Shaping a nanobody against PG_1874

An exposed strand beside the end of a helix poses a mixed chemical problem. Backbone groups need well-aimed hydrogen bond partners to replace the water they lose, while nearby aromatic and aliphatic side chains need a close-fitting cover. The UPF0102 protein PG_1874 of Porphyromonas gingivalis presents such a site to a nanobody. Every structure here, and every gain or loss, is estimated by computation rather than measured.

The target sequence is: MADHNDRGRQGEEIALKHLRQQGYQIEALNWQSGRRELDIVASTSRELVVVEVKTRTEGFLLAPEEAVDARKRRLISESAHHYVRMYAIDLPVRFDVISVVLSADGSCKRIEHRENAFPLLLKRSQRSTPRRRRL

The starting nanobody is: QLQLVESGGGLVQPGGSLRLSCEASGFTYYSPPMYWYRQAPGKQRELVAFIIANGNTRYADSVKGRFTISRDNAKNTVYLQMNSLRPEDTAIYYCAKPKHDGDDGDVYWGKGTPVTVSS

Folding the sequences together gives this model.
């Protein structure tokens, strides 16, 4: 139980280092506002990149790694929307998933970074800013 | 271990200026969102300003146009330039970083730097 919590933190640290090595600017870690949670918020000059980190340890009998399910994607989307409003972000939002596989000793065995893993999902009342031409 | 060290407070006349600094350490890989709070005697601690790594900022209405938050990510340092100071700005100013980046939960606080604005 404690080892799994420590592995989760290790996985997030590994994902963070990967993102920095790939040239992303890190904006926030473990961001929370009420029930809203985001694992990693990063940016490029063109995009705000919201990253969900999935970590597992090799050598345990675990369920296969699962995609981020529809409920989780919706919660992440709602959290990202709130983040954008809170900080007045004017960049489009991209959602990525980083999967980290740890060896039994805690070292990183594999890391996979899936860009554009899912689209922004919002409630209908929150979805579009009208694309109406005002000028 | 996270440490926040404020400096730059002091006594200043109304209309004067001060520049507060907050040096943060214990972050190896990123520049977290950083906050300035203040607490006046007999009042609750209130948010003054925050800044995120890409430079976006927000200010309390009471300080807009007079205070400017900025950061030097290479030095892990956040600044609060306070201009046109008023007696109501008298407070202890705290640098802060929420334990989870955001506006919820436990907060890592600096020791505070006192600012007094009086004739």
């Amino acid at each position: 139980m404690a080892d799994h919590n420590d592995r989760g933190r290790q996985g997030e640290e590994i994902a963070l280092k990967h993102l920095r090595q790939q040239g992303y600017q890190i904006e926030a870690l473990n961001w929370q506002s009420g029930r809203r949670e985001l694992d990693i918020v990063a940016s490029t000059s063109r995009e705000l990149v919201v990253v969900e980190v999935k970590t597992r340890t090799e050598g345990f009998l675990l369920a296969p790694e699962e995609a981020v399910d529809a409920r989780k994607r919706r919660l992440i989307s709602e959290s990202a929307h709130h983040y954008v409003r809170m900080y007045a972000i004017d960049l489009p939002v991209r959602f990525d998933v980083i999967s980290v596989v740890l060896s039994a000793d805690g070292s990183c065995k594999r890391i996979e970074h899936r860009e554009n893993a899912f689209p922004l999902l919002l409630k209908r009342s929150q979805r579009s800013t009208p694309r109406r031409r005002r000028l | 271990q996270l440490q926040l060290v404020e400096s730059g407070g002091g006594l200043v006349q109304p209309g004067g200026s001060l520049r507060l600094s907050c040096e943060a350490s214990g972050f190896t890989y990123y520049s977290p969102p950083m906050y300035w709070y203040r607490q006046a005697p007999g009042k609750q601690r209130e948010l003054v300003a925050f800044i995120i790594a890409n430079g976006n900022t927000r200010y309390a209405d009471s300080v807009k146009g007079r205070f400017t938050i900025s950061r030097d990510n290479a030095k892990n340092t956040v600044y609060l330039q306070m201009n046109s100071l008023r007696p109501e700005d008298t407070a202890i100013y705290y640098c802060a970083k929420p334990k989870h980046d955001g506006d919820d939960g436990d907060v890592y606080w600096g020791k505070g730097t006192p600012v007094t604005v009086s004739s």

Numbering runs sequentially along each chain and follows no antibody scheme. All three binding loops take part at the start. CDR1 lies against target Leu16, Arg20 and the strand around Ala28, and its Tyr35 hydrogen bonds to target Tyr87. CDR2 spans target Glu27 and Tyr87, while CDR3 follows the target from Ala28 to Gly34. Mutations are always in the nanobody, and each variant is built on and compared with the incumbent, the best design so far.

The first variant changes Tyr29 to Glu, Arg58 to Met and Asp104 to Ser. Tyr29 rests against target Leu16 and Arg20. Arg58 hydrogen bonds to the target backbone at Arg85 and Met86, as Asp104 does at Gly34. The variant ranks higher and becomes the incumbent, with all three mutations carried forward. Glu29 keeps only a backbone hydrogen bond to target Arg20, and Met58 has no lasting contact. Ser104 retains the bond to target Gly34, fits against Gln32 and Ser33, and pairs its backbone with that of Gln32. This closer fit may outweigh the lost contacts, though no mutation is tested alone.

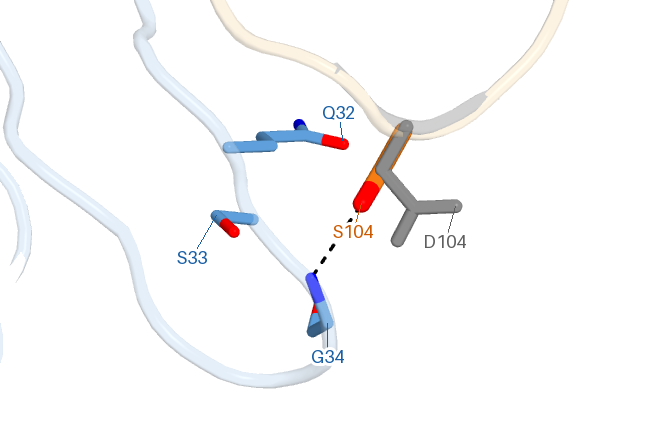
Asp104 to Ser beside target Gln32, Ser33 and Gly34, with the old side chain gray, the new one orange and target residues blue. The close-ups each come from a single predicted structure, whose polar contacts are dashed; the description keeps to bonds found in a majority of the models.

Next come Tyr30 to Phe, His100 to Tyr and Asp103 to Thr. Tyr30 covers target Ile26, Ala28 and Leu29, and His100 touches target Gln32. Asp103 pairs backbones with that glutamine, hydrogen bonds to target Ser33 and touches target Met86. The combination is predicted to weaken binding greatly and is dropped. No reliable arrangement of the complex emerges, so the loss of Asp103's polar contacts is only a possible cause.

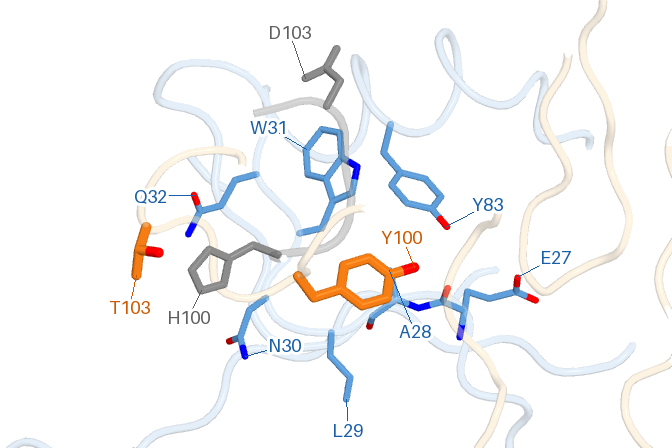
His100 to Tyr and Asp103 to Thr, with target Glu27 through Gln32 and Tyr83.

In CDR2, Phe50 to Trp is paired with Met58 to Arg. Phe50 leans on target Tyr87, while Met58 has no regular partner. This variant scores far below the incumbent, and its placement is uncertain. The two bulky side chains might crowd each other on neighboring nanobody strands.

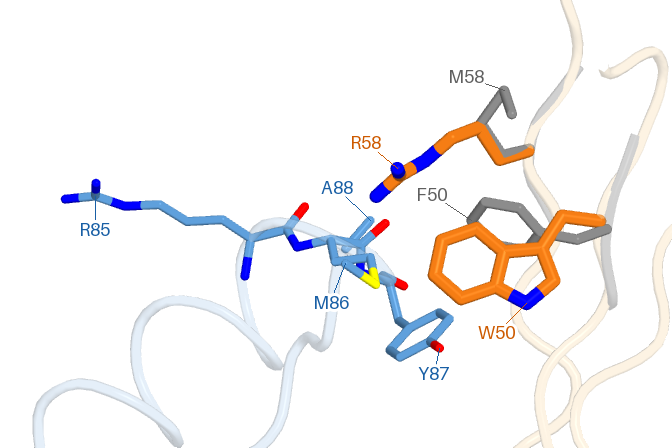
Phe50 to Trp and Met58 to Arg, with target Arg85 through Ala88.

Another variant combines Phe50 to Trp with Thr57 to Ser, again altering the ring against target Tyr87 along with a residue that makes no stable contact. It ranks far higher, and both mutations join the incumbent. Trp50 still lies on target Tyr87, which nanobody Pro33 now touches too. Nanobody Asn54 regains packing against target Glu27, although Ser104 loses its backbone pairing with target Gln32. The broader indole ring may enclose the tyrosine better. Since tryptophan fares so differently in the previous variant, any benefit seems to depend on having Ser57, on avoiding Arg58, or on both.

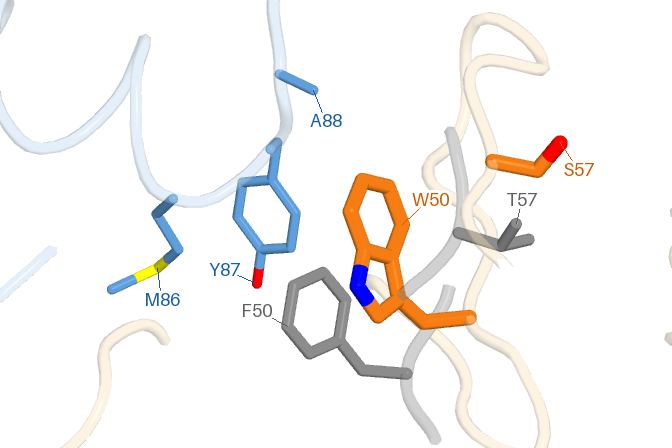
Phe50 to Trp and Thr57 to Ser, with target Met86, Tyr87 and Ala88.

Thr28 to Val and Ala53 to Val follow. Thr28 has no consistent contact, whereas Ala53 sits against target Gln25 and Glu27 and bonds to the latter through its backbone. The pair is expected to reduce affinity sharply, and the incumbent stays. There is no dependable model of the complex, but a branched side chain at position 53 could push that backbone bond apart.

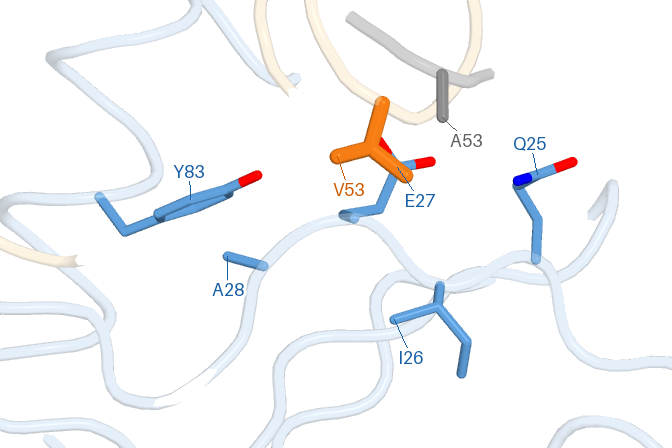
Ala53 to Val, with target Gln25 through Ala28 and Tyr83.

The next set is Ser31 to Thr, Ile52 to Leu and Asp103 to Pro. Ser31 grazes target Gln25 and Ile26, Ile52 meets target Tyr87, and Asp103 bonds to target Gln32 and Ser33. The result ranks far lower, with no clear binding geometry. Proline lacks both a backbone NH and a polar side chain, so it plausibly suits this hydrogen-bonded stretch poorly.

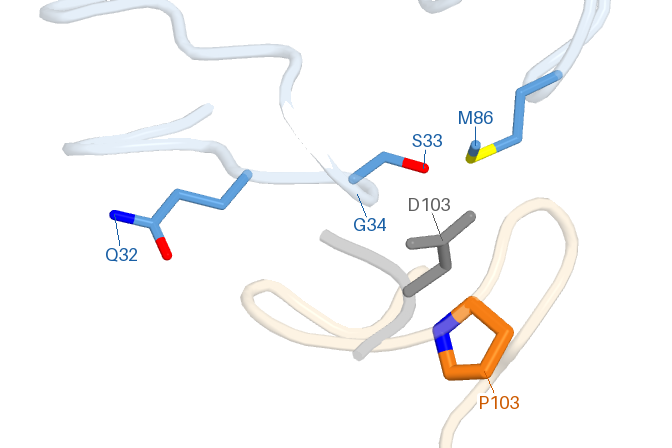
Asp103 to Pro, with target Gln32, Ser33, Gly34 and Met86.

Glu29 to Tyr and Trp50 to Phe restore two starting residues, here alongside Asp103 to Tyr. The outgoing residues contact target Arg20, Tyr87 and the Gln32 region, respectively. Binding is predicted to weaken greatly. Tyr29 gains packing against target Leu16, Lys17 and Arg20, but Tyr103 keeps only target Met86, losing the hydrogen bonds to Gln32 and Ser33. Phe50 stays on target Tyr87 while nanobody Pro33 leaves it. Extra packing at the rim apparently cannot repay these losses.

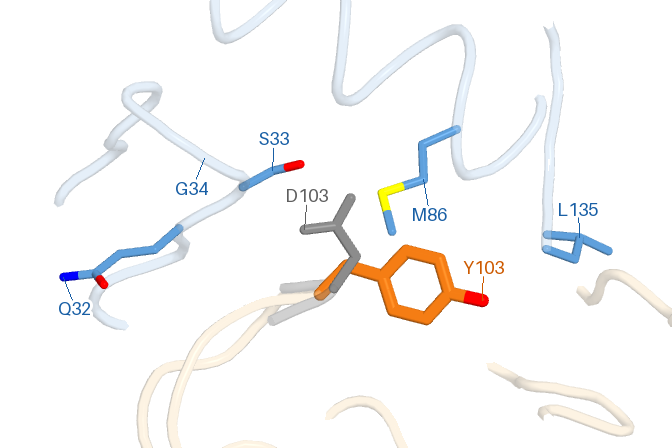
Asp103 to Tyr, with target Gln32 through Gly34, Met86 and Leu135.

Tyr30 to Asn and Ala53 to Ile both face the target strand, where Tyr30 covers Ile26 through Leu29 and Ala53 meets Gln25 and Glu27. The variant scores far below the incumbent and cannot be placed with confidence. It may remove a useful aromatic surface while adding bulk where there is little room.

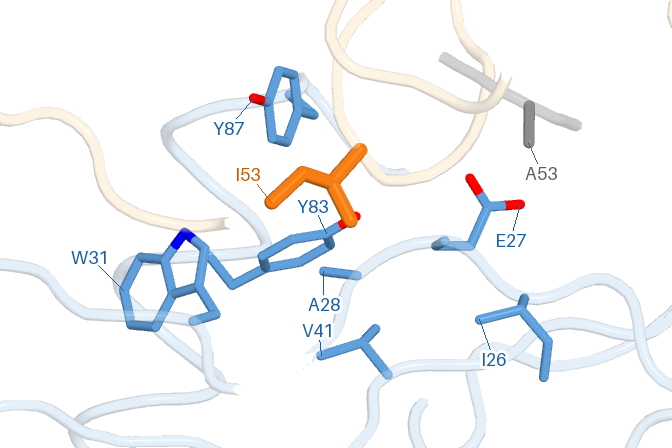
Ala53 to Ile, with target residues including Ile26, Glu27, Ala28 and Tyr83.

Pro33 to Ile, Trp50 to Phe and Ser104 to Asp are tried together. Pro33 and Trp50 both press on target Tyr87, and Ser104 now only brushes target Gln32. These mutations are expected to reduce affinity substantially. The new contacts are unresolved, though changing two neighbors of the tyrosine could spoil the fit around it.

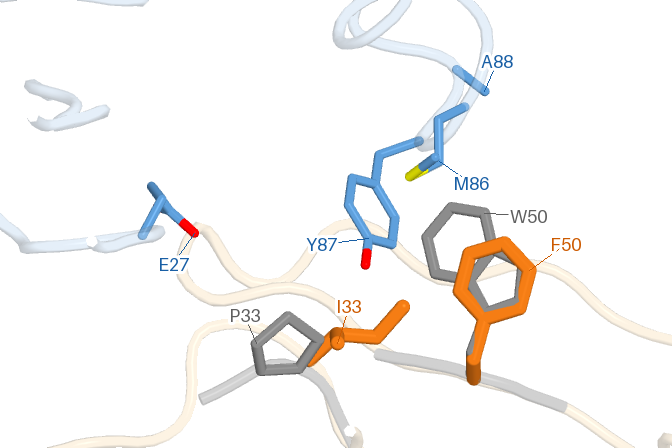
Trp50 to Phe and Pro33 to Ile, with target Glu27, Met86, Tyr87 and Ala88.

A variant confined to CDR2 changes Trp50 to Phe, Ile52 to Phe and Asn56 to His. The first two flank target Tyr87, and Asn56 hydrogen bonds to the target backbone at Tyr87 and Ala88. It ranks far lower. Phe52 reaches target Glu27, Tyr83, Tyr87 and Ile89, and His56 also touches that isoleucine but keeps only the bond to Tyr87. Meanwhile, target Tyr87 loses its contact with nanobody Pro33 and its hydrogen bond with Tyr35. The larger residue at 52 may win its contacts by displacing more useful ones.

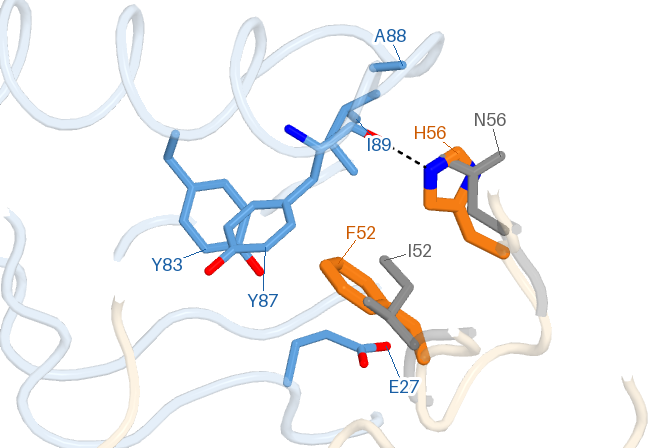
Ile52 to Phe and Asn56 to His, with target Glu27, Tyr83 and Tyr87 through Ile89.

Tyr35 to Ile comes with Ala53 to Gln. Tyr35 hydrogen bonds to target Tyr87, and Ala53 adjoins target Gln25 and Glu27. The pair is predicted to weaken binding markedly, and it yields no trustworthy complex. Isoleucine cannot supply the tyrosine's hydrogen bond, and glutamine may be too large for position 53, as valine and isoleucine may be.

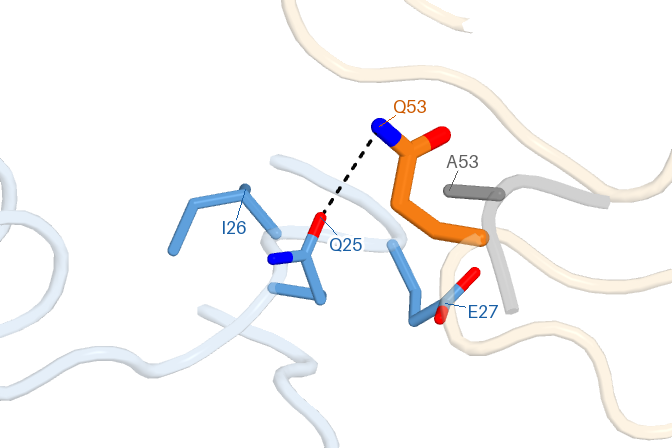
Ala53 to Gln, with target Gln25, Ile26 and Glu27.

Next, Glu29 to Tyr and Asp103 to Tyr are joined by Ile52 to Leu. Glu29 bonds to target Arg20, Asp103 to target Gln32 and Ser33, and Ile52 touches target Tyr87. This design scores far below the incumbent and has no well-defined placement. Trp50 is intact here, so keeping it is not enough to offset these mutations.

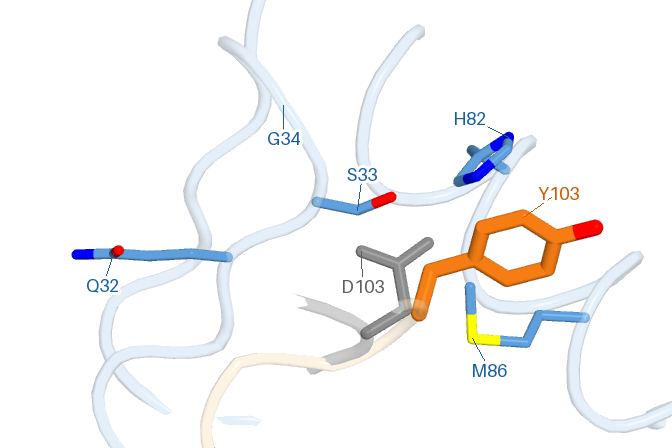
Asp103 to Tyr, with target Gln32 through Gly34, His82 and Met86.

Glu29 to Tyr also appears with Pro33 to Ile and Asp101 to Gly. Glu29 and Pro33 contact target Arg20 and Tyr87, respectively. Asp101 nestles against target Ala28 and Trp31 and bonds to the backbone of Leu29 and Gln32. The variant is expected to reduce affinity greatly. Its geometry is uncertain, but glycine removes a polar side chain and could loosen CDR3.

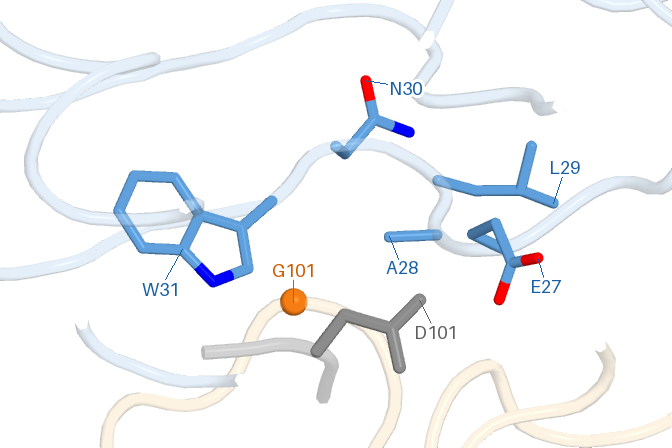
Asp101 to Gly, with target Glu27 through Trp31.

Glu29 to Ala and Asp103 to Asn replace two acidic residues, the first bonded through its backbone to target Arg20 and the second engaging target Gln32, Ser33 and Met86. The variant ranks far lower, without a credible bound structure. Asparagine nearly matches aspartate in shape, so charge or hydrogen bond pattern may matter at 103, although Ala29 could also be responsible.

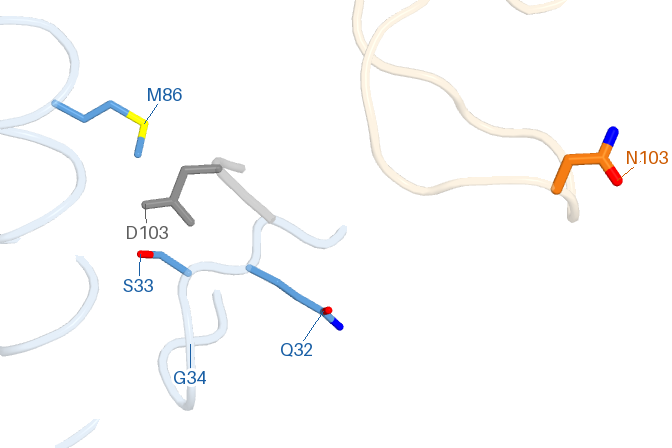
Asp103 to Asn, with target Gln32, Ser33, Gly34 and Met86.

Glu29 to Gln, Asn54 to Ser and Asp103 to Tyr span all three loops, at residues that bond to target Arg20, Glu27 and the Gln32 region in turn. Together they are predicted to weaken binding greatly. Gln29 adds contact with target Leu16, and Ser54 adds a hydrogen bond to target Glu27. Tyr103, however, only skims the surface, and nanobody Asp101 trades its backbone pairing with target Gln32 for a bond to Tyr87. CDR3 seems to slip from its strand, which could explain the decline.

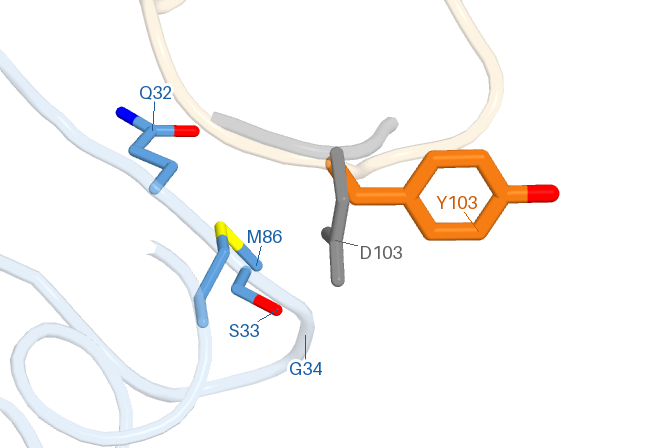
Asp103 to Tyr, with target Gln32, Ser33, Gly34 and Met86.

Asn56 to Tyr is combined with Ser104 to Gly. Asn56 bonds to the backbone of target Tyr87 and Ala88, while Ser104 lightly touches target Gln32. The pair scores far below the incumbent, and its contacts cannot be assigned. Tyrosine may be too long to reproduce asparagine's bonds at the helix end.

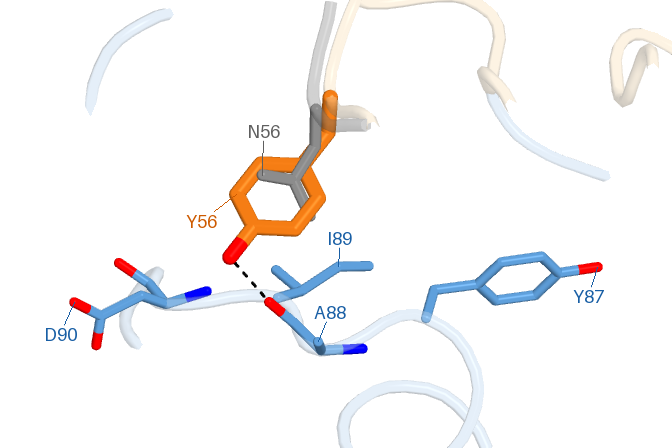
Asn56 to Tyr, with target Tyr87 through Asp90.

Another variant makes Trp50 to Ser, Asn56 to Tyr and Asp101 to Leu. Trp50 and Asn56 engage target Tyr87, and Asp101 bonds to the target backbone at Leu29 and Gln32. It ranks far lower and settles into no convincing orientation. Lost aromatic packing and lost polar contacts are both plausible causes.

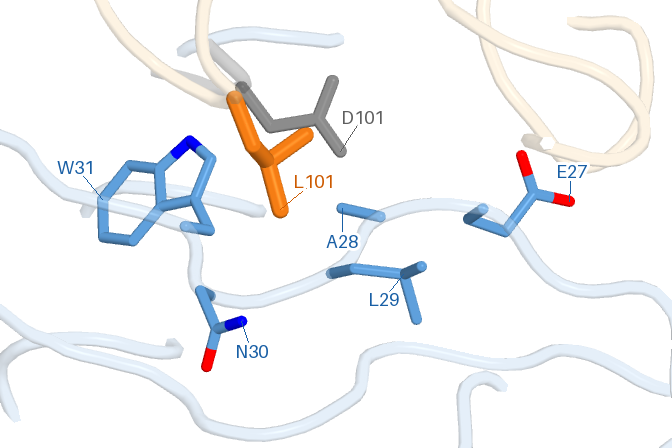
Asp101 to Leu, with target Glu27 through Trp31.

Trp50 to Phe, Asn56 to His and Asp103 to Tyr alter two partners of target Tyr87 and one of target Gln32 and Ser33. The set is expected to reduce affinity steeply. No reliable contacts are available to explain this, though each mutation also occurs in other low-ranking variants.

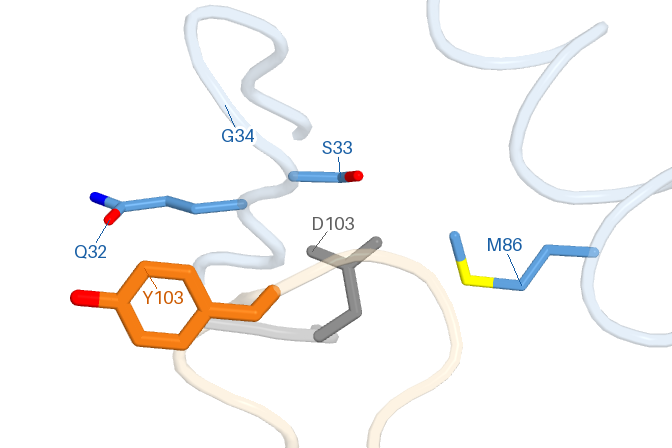
Asp103 to Tyr, with target Gln32 through Gly34 and Met86.

The best design overall is the incumbent carrying Tyr29 to Glu, Phe50 to Trp, Thr57 to Ser, Arg58 to Met and Asp104 to Ser. It ranks far higher than the start, and its interface is predicted with moderate confidence.

Its sequence is: QLQLVESGGGLVQPGGSLRLSCEASGFTEYSPPMYWYRQAPGKQRELVAWIIANGNSMYADSVKGRFTISRDNAKNTVYLQMNSLRPEDTAIYYCAKPKHDGDSGDVYWGKGTPVTVSS

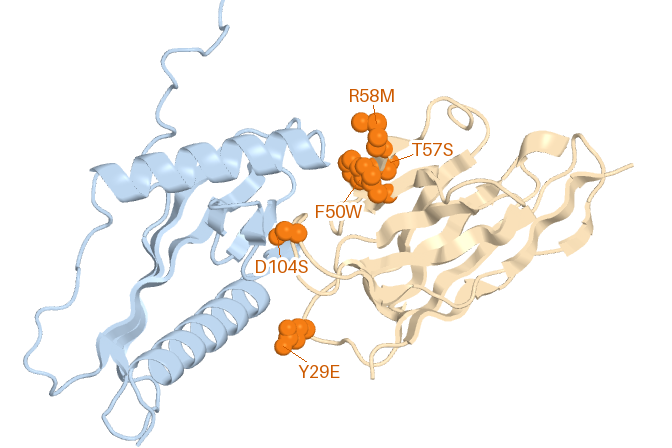
The whole final complex, with the target pale blue, the nanobody pale orange and side chains that differ from the start as orange spheres.

The predictions favor a binder that surrounds target Tyr87 while satisfying the nearby backbone. On the nanobody, that means Pro33, Trp50 and Ile52 for packing, Tyr35 for a hydrogen bond to the tyrosine, and a compact amide at 56 for the helix end. Tryptophan at 50 is favored in the company of Ser57 and Met58. Along the target strand, the preferred nanobody residues are a tyrosine at 30, a small alanine at 53, and short, acidic aspartates at 101 and 103, with serine at 104.

The same predictions argue against adding bulk at 52, 53 or 56, pairing Trp50 with Thr57 and Arg58, or replacing Asp101 or Asp103. Because the mutations come in groups, these preferences are inferences about individual positions. Across the series, preserving the fit around target Tyr87 and the hydrogen bonds from Asp101 and Asp103 appears to count for more than adding contacts elsewhere.